The starting design was a 120-residue nanobody that sat with all three CDRs against a largely helical surface of its target, a SEC7 domain-containing protein from Bilateria. Every structure and binding outcome described here came from computation, and none from experiment.

Target sequence: VHLTTFPLGQDYKNIPCGIPFCGVNYFMSKGIIDDSPKEIAKFIFCTRTLNWKKLRIYLDERRDVLDDLVTLHNFRNQFLPNALREFFRHIHAPEERGEYLETLITKFSHRFCACNPDLMRELGLSPDAVYVLCYSLILLSIDLTSPHVKNKMSKREFIRNTRRAAQNISEDFVGHLYDNIYLIGHVAA

Starting nanobody: DVQLVESGGGLVQPGGSLRLSCAASGDIFFIIERGWYRQAPGKQRELVATITRVGNTKYADSVKGRFTISRDNAKNTVYLQMNSLRPEDTAVYYCNAERLDARRGTLDYWGQGTLVTVSS

The predicted pose of the binder on its target:
Amino acid sequence: VHLTTFPLGQDYKNIPCGIPFCGVNYFMSKGIIDDSPKEIAKFIFCTRTLNWKKLRIYLDERRDVLDDLVTLHNFRNQFLPNALREFFRHIHAPEERGEYLETLITKFSHRFCACNPDLMRELGLSPDAVYVLCYSLILLSIDLTSPHVKNKMSKREFIRNTRRAAQNISEDFVGHLYDNIYLIGHVAA
Amino acid sequence: DVQLVESGGGLVQPGGSLRLSCAASGDIFFIIERGWYRQAPGKQRELVATITRVGNTKYADSVKGRFTISRDNAKNTVYLQMNSLRPEDTAVYYCNAERLDARRGTLDYWGQGTLVTVSS
Repeated sequence: VHLTTFPLGQDYKNIPCGIPFCGVNYFMSKGIIDDSPKEIAKFIFCTRTLNWKKLRIYLDERRDVLDDLVTLHNFRNQFLPNALREFFRHIHAPEERGEYLETLITKFSHRFCACNPDLMRELGLSPDAVYVLCYSLILLSIDLTSPHVKNKMSKREFIRNTRRAAQNISEDFVGHLYDNIYLIGHVAA
Repeated sequence: DVQLVESGGGLVQPGGSLRLSCAASGDIFFIIERGWYRQAPGKQRELVATITRVGNTKYADSVKGRFTISRDNAKNTVYLQMNSLRPEDTAVYYCNAERLDARRGTLDYWGQGTLVTVSS
């Protein structure tokens, strides 16, 4: 891929979506992108990423850009696991369980609830409950897809364990979450 | 694993005050609730106070208005401010953390306990 074919001096606000990501700092030094969290977030949202590891490090350092990137997602009427997959397509999940992953799930949970207020009222869910569901989906994803797990978690076990952690969630809703992971796969591939 | 260390216990006269601290270390991410429990000699361990991830608190009726749970997220520490202490508050106080777990939904972690004695 020829990353240097982008014309110098062109207004960075008109950069076409799909240009391979090769480093936000490089494009800023060439005057292609302003050092504005909103403009950087728009660039990232519209760009197919070549190096998700570098993007992860960048967003961990620039939480202002991360915040603006989260707000670009529209999760209205999306089923929770599908919304989470879309989120992780733009903001790649870390491999380790730590503060950055907690931050991502927290920001996603608030954004998802903000995009679906009627659904949250209907289901009696809050951002805290969605936080628990998202982490449970990540853990289920690993369990069902890892070759190192011999006794895969059953739907019944998943429902019981998830509802222990987030008590007022509908059994049917959690069951549909399980089916989605089983049928479609990992939420944070 | 989560490691919890209590401090601040001791001997105090009725009507006095103590502040207990519970510092958490280790695998401290995805903790959804922290709390204080106590166990008097010959009795079962009982809830004193809890605080959720978002800050919602709950108290046993016997301590409402006298005890306050709080936290300092930067220090991964939870506090129990105990005012107007009574002899019946005498117990070993244990801190607790409830963390999300893949196989069990949640796991509870406990400190070693700190003794609070309220007597003349």

Residues are numbered sequentially along each chain, without an antibody scheme, and belong to the nanobody unless marked as the target's. CDR1 lay against target R97 and E102, CDR2 met target D128 and Y131, and CDR3 reached across target Y135 and L139 to D143. Each mutant was made from the baseline, the best design at that point.

The first mutant combined F30→L and R103→G. In CDR1, F30 had rested against target R97, L101, E102, I105, Y131 and Y135. In CDR3, R103 had formed a salt bridge with target D143 and hydrogen bonds with target N151 and N161. The predicted effect was highly unfavorable for binding. No reliable pose emerged, plausibly because a broad aromatic contact and a charged anchor were removed together.

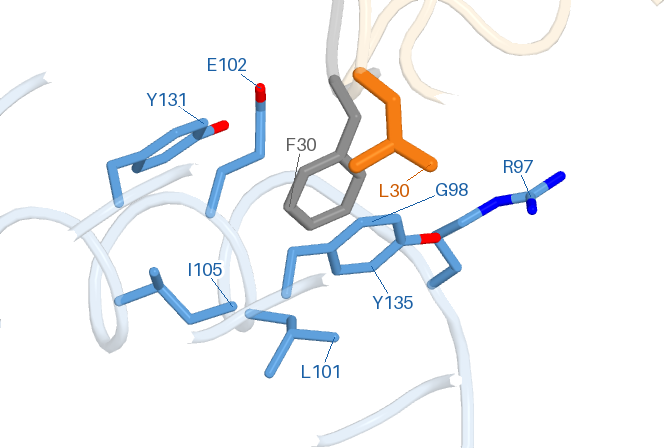
F30→L laid onto the earlier pose, with the old side chain in gray, the new one in orange and target residues, including R97, Y131 and Y135, in blue. Here and below, any dashes link polar atoms that lie close in one sampled model; the text goes by what most predictions agree on, which may be fewer bonds.

R103→F and T106→L replaced the arginine paired with target D143 and a CDR3 threonine touching target A165. Modelled target engagement was greatly reduced relative to the baseline. The mutant could not be placed with confidence. Phenylalanine cannot make a salt bridge, which may explain the loss, though the leucine could have contributed.

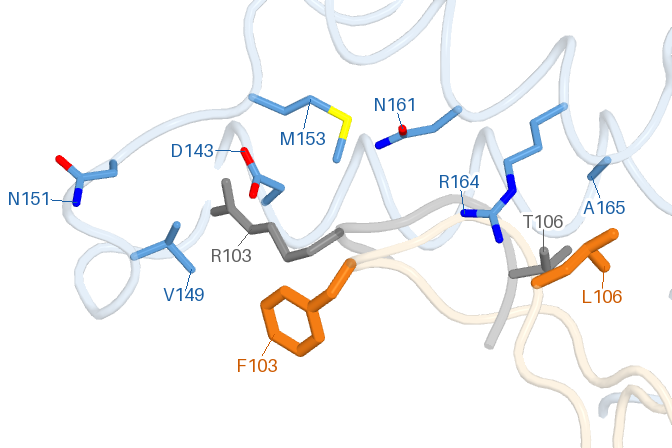
R103→F and T106→L near target D143, N151, N161 and A165.

F30→I and R99→L removed the ring lying against target Y131 and Y135, along with a CDR3 positive charge close to target R97. For this mutant, binding was predicted to deteriorate sharply. Its position on the target was uncertain, and any relief of charge repulsion apparently failed to offset the cost of the substitutions.

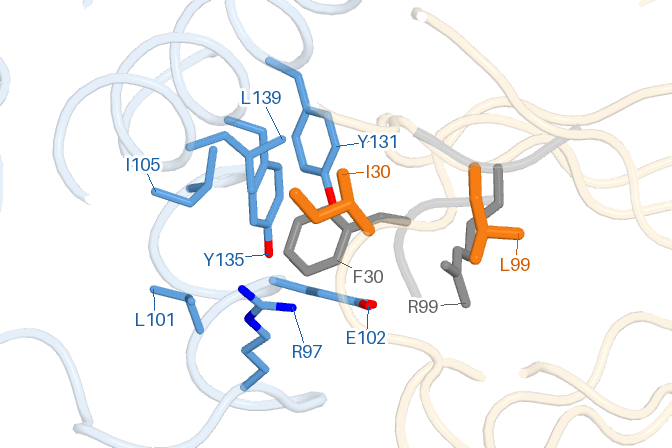
F30→I and R99→L near target R97, Y131 and Y135.

R53→P changed a CDR2 arginine that had paired with target D128 and leaned on target Y131. The computed effect was favorable for binding, and this mutant became the baseline. Proline nestled against target E102 and Y131, and the interface shifted: F30 reached target L139 and I32 met target V132, while D27 lost its salt bridge to target R97 and F29 left target E99 and E102. The compact, rigid residue may have let the loops settle onto a more hydrophobic surface.

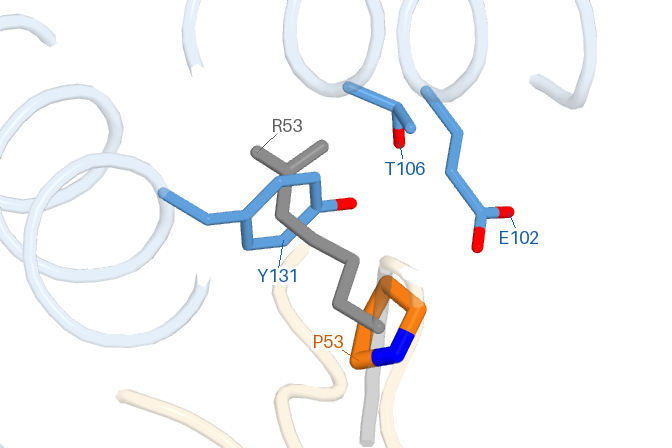
R53→P near target E102, T106 and Y131, with the old binder laid onto the new pose.

F29→L altered a CDR1 ring that touched target R97 and L101. Predicted engagement was comparable to the baseline, which was retained. Leucine kept both contacts, suggesting that this position did not need an aromatic ring.

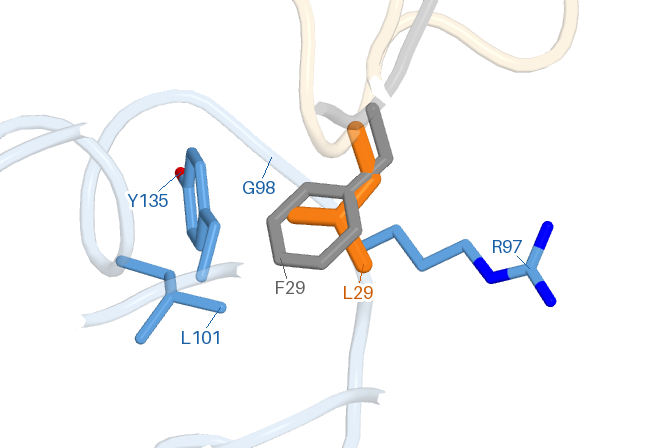
F29→L beside target R97, G98 and L101.

F30→W was paired with A102→P. F30 had by then settled on target Y135, I138 and L139, while A102 in CDR3 touched target L139 and made a backbone hydrogen bond to target N161. Binding was expected to weaken, so neither mutation was kept. Tryptophan traded target I138 for R97, proline preserved alanine's contacts, and R103 gained a salt bridge to target E157. These contacts did not clearly explain the decline.

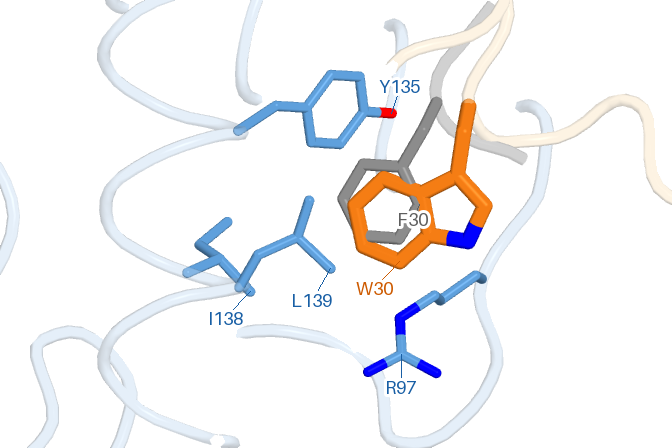
F30→W among target R97, Y135, I138 and L139.

I32→A shortened the CDR1 residue touching target V132, and L100→F enlarged the CDR3 residue lying on target Y135, S136 and L139. The modelled effect was strongly unfavorable for binding. With no dependable pose, the cause remained open, although alanine may have been too short to maintain the hydrophobic contact with target V132.

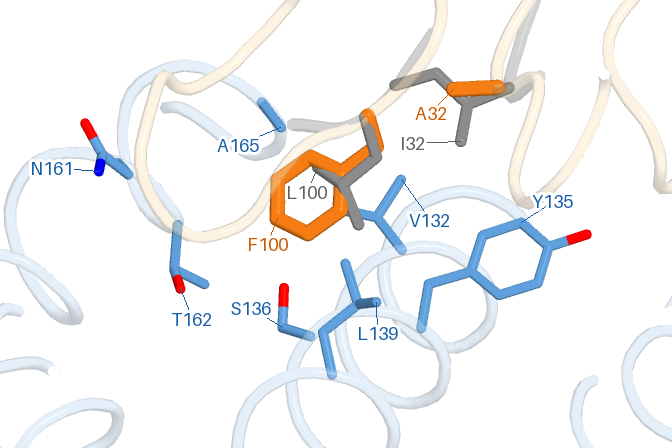
I32→A and L100→F near target V132, Y135, S136 and L139.

F29→M and R103→F changed the ring beside target R97 and L101 and the arginine engaging target D143, N151, M153 and N161. Computed engagement fell far below the baseline, and no convincing pose was found. Since position 29 had tolerated leucine, the loss of arginine's charge and hydrogen bonding was the likelier cause.

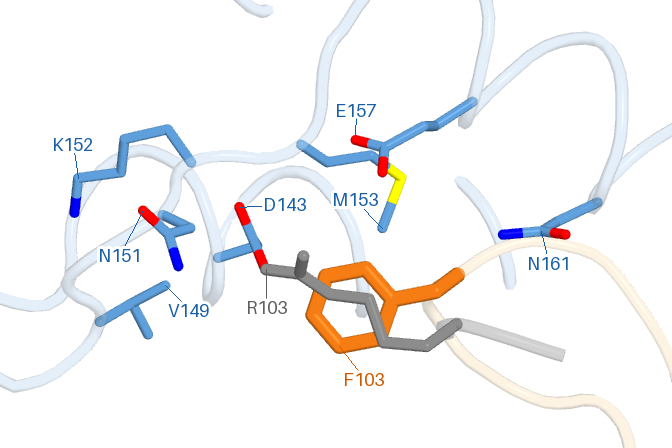
R103→F laid onto the earlier pose, near target D143, N151, M153 and N161.

F30→I and P53→N replaced the ring on target Y135, I138 and L139 and the proline on target E102 and Y131. For this pair, predicted binding deteriorated severely. Asparagine kept proline's partners and hydrogen-bonded to both, and F29 gained a backbone hydrogen bond to target Y135, but isoleucine reached only that tyrosine. The added polar contacts apparently could not make up for reduced packing or the loss of proline's rigidity.

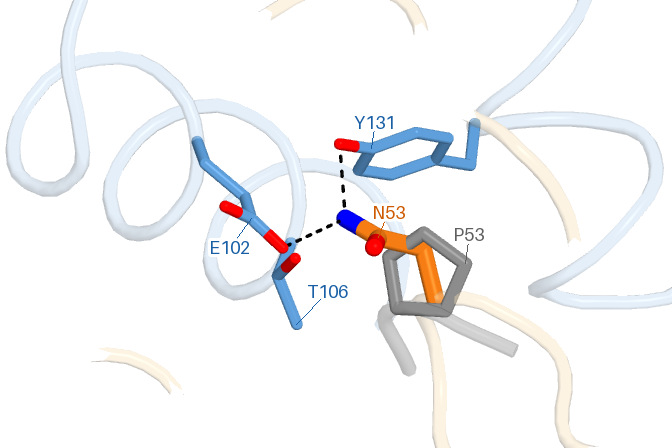
P53→N beside target E102, T106 and Y131.

P53→R restored the original residue at the position facing target E102 and Y131, while T106→V changed the contact with target A165. The predicted effect was very unfavorable for binding. Both new residues kept those partners, but the arginine did not regain target D128, and framework R71 lost a salt bridge to target E102. Given the earlier result for proline alone, the reversion was the more probable cause.

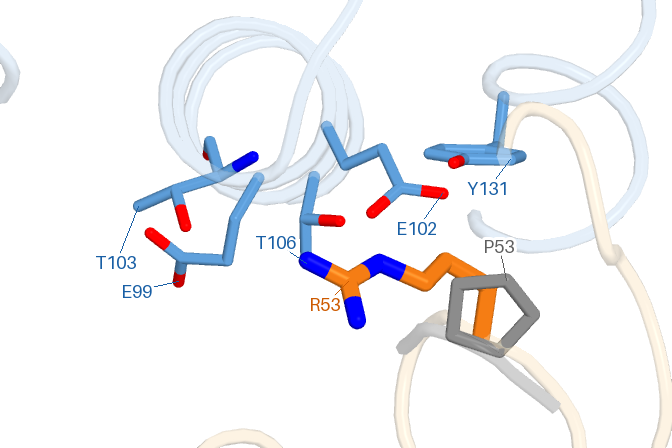
P53→R near target E99, E102, T106 and Y131.

V54→G removed a CDR2 side chain lying against target T106, P127, D128 and Y131, and R103→Y replaced the salt-bridge partner of target D143. Modelled engagement was much lower than the baseline's. Glycine only grazed target D128, tyrosine offered just a hydrogen bond to target D143, and L100 left target S136. Both substitutions thinned the interface, so either could have been responsible.

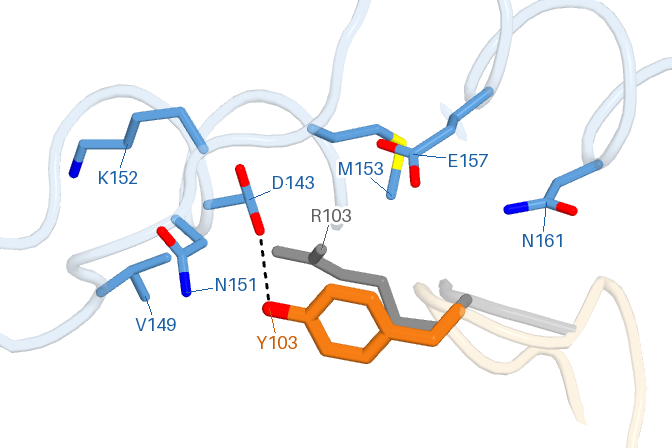
R103→Y near target D143, N151, M153 and N161.

P53→H put an imidazole in place of the proline against target E102 and Y131. Binding was predicted to worsen, and proline stayed. Histidine kept both partners and hydrogen-bonded to target T106 and Y131. Elsewhere, D27 regained target R97 and L100 moved from target S136 to V132, while V54 lost target P127 and R71 lost target E102. The larger residue seemed to nudge the nanobody into a poorer fit.

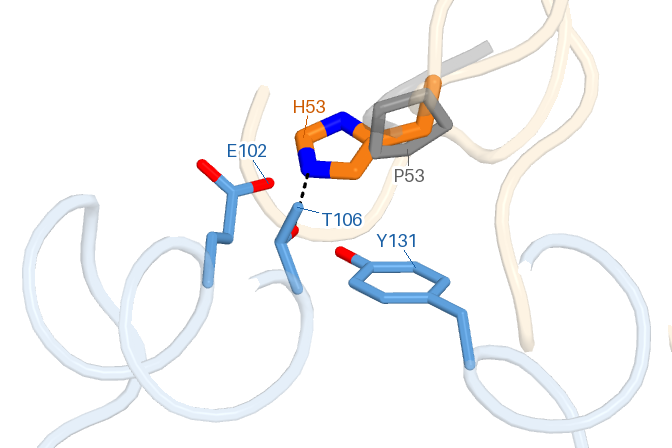
P53→H beside target E102, T106 and Y131.

L100→I and R104→Q changed the leucine on target Y135, S136 and L139 and a CDR3 arginine that only brushed target N161 and R164. The computed effect was about neutral for binding, leaving the baseline in place. Isoleucine exchanged target S136 for V132, and glutamine remained just as peripheral, suggesting that the charge at position 104 mattered little.

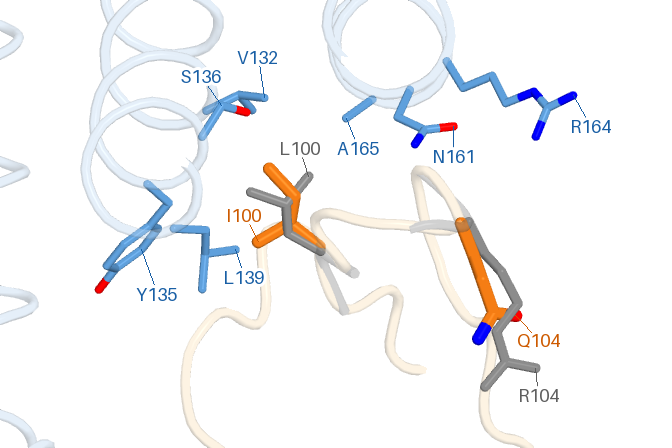
L100→I and R104→Q near target V132, Y135, L139, N161 and R164.

N56→T altered a CDR2 residue hydrogen-bonded to target D128, and L100→F again enlarged the leucine on target Y135, S136 and L139. Predicted engagement improved relative to the baseline, and both mutations were carried forward. Threonine kept the hydrogen bond, while phenylalanine gave up target Y135 and extended to target T162 and A165. F30 also met target R97, and V54 gained a backbone hydrogen bond to target H110. The ring may have filled this surface better, though neither mutation was tested alone. Its earlier poor showing therefore probably reflected the pairing with I32→A.

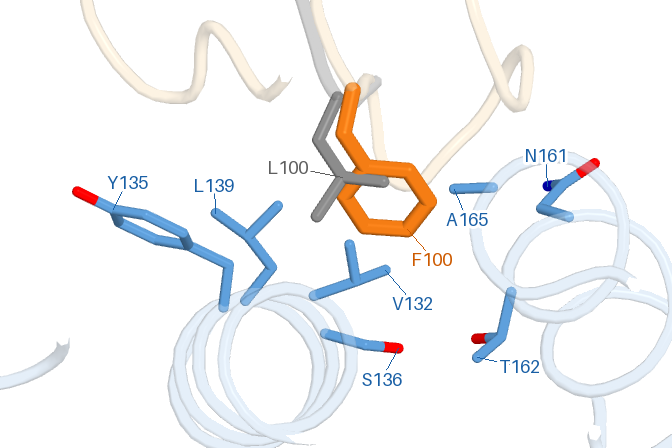
L100→F among target S136, L139, T162 and A165.

V54→E introduced a charge where valine had touched target H110, P127, D128 and Y131, and F100→L withdrew the ring that reached target T162 and A165. For this mutant, binding was expected to deteriorate greatly. Glutamate lost target H110 and Y131 and lay against target T106, P127 and D128, while leucine returned to its former contacts. Repulsion from target D128 and the shorter reach of leucine may both have contributed.

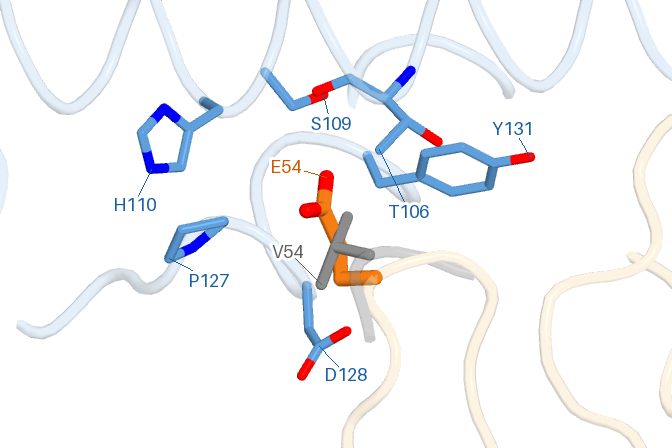
V54→E near target H110, P127, D128 and Y131.

I32→Y and T106→N changed the residues touching target V132 and A165, respectively. The modelled effect was highly unfavorable for binding. No trustworthy pose was available to explain it, but tyrosine may have been too bulky, or asparagine too polar, for these small hydrophobic partners.

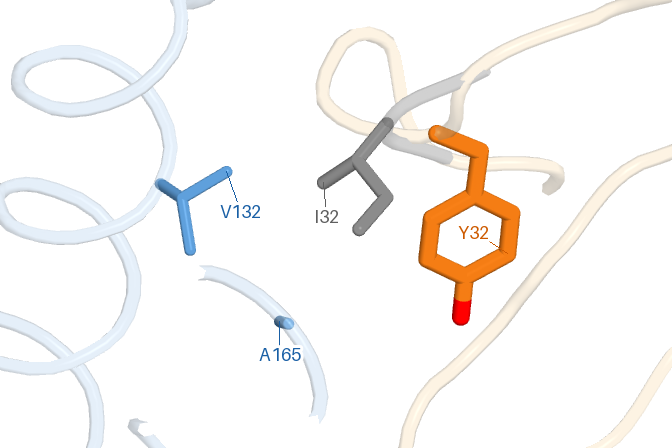
I32→Y laid onto the earlier pose, beside target V132 and A165.

F30→Y added a hydroxyl to the ring on target R97, Y135 and L139, and T106→V swapped a hydroxyl for a methyl beside target A165. Computed engagement improved on the baseline, and both mutations were kept. Tyrosine retained the ring's partners, while valine touched target R164 as well as A165. Extra nonpolar packing may have helped, but the gain could not be assigned to either mutation.

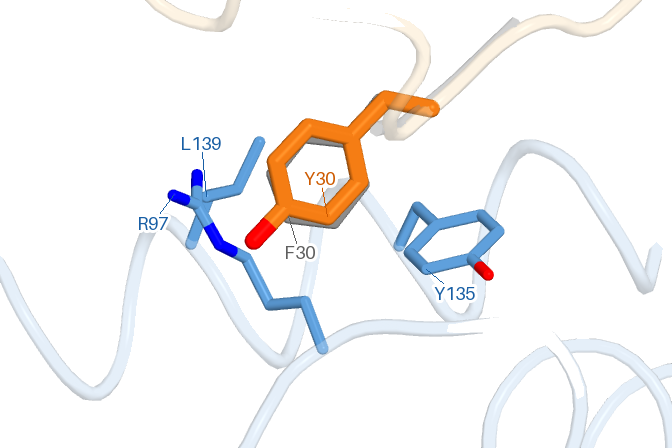
F30→Y among target R97, Y135 and L139.

The best design overall carried F30→Y, R53→P, N56→T, L100→F and T106→V, and was predicted to bind far better than the starting nanobody.

Final nanobody: DVQLVESGGGLVQPGGSLRLSCAASGDIFYIIERGWYRQAPGKQRELVATITPVGTTKYADSVKGRFTISRDNAKNTVYLQMNSLRPEDTAVYYCNAERFDARRGVLDYWGQGTLVTVSS

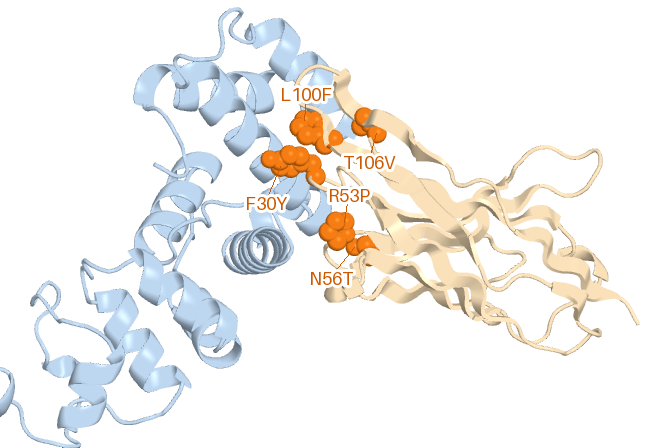
The whole final complex, with the target in pale blue, the nanobody in pale orange and side chains that differ from the start as orange spheres.

The predictions favored a hydrophobic center with polar anchors around it. In the center, tyrosine or phenylalanine at position 30 covered target Y135 and L139, I32 met target V132, and F100 and V106 extended the packing to target A165. In CDR2, proline at 53 and valine at 54 fitted against target Y131, with T52 and T56 hydrogen-bonding to target D128. R103 paired with target D143 and E157, and framework R71 with target E102. Positions 29 and 104 appeared more tolerant, accepting leucine and glutamine, respectively.

Predicted binding was poorer in mutants with an aliphatic residue or tryptophan at 30, alanine or tyrosine at 32, a larger polar residue at 53, glycine or glutamate at 54, or any tested replacement for R103. Most of these came in paired mutations, so the case for avoiding them was firmest at position 53, where proline was favored even over residues that added hydrogen bonds or a salt bridge.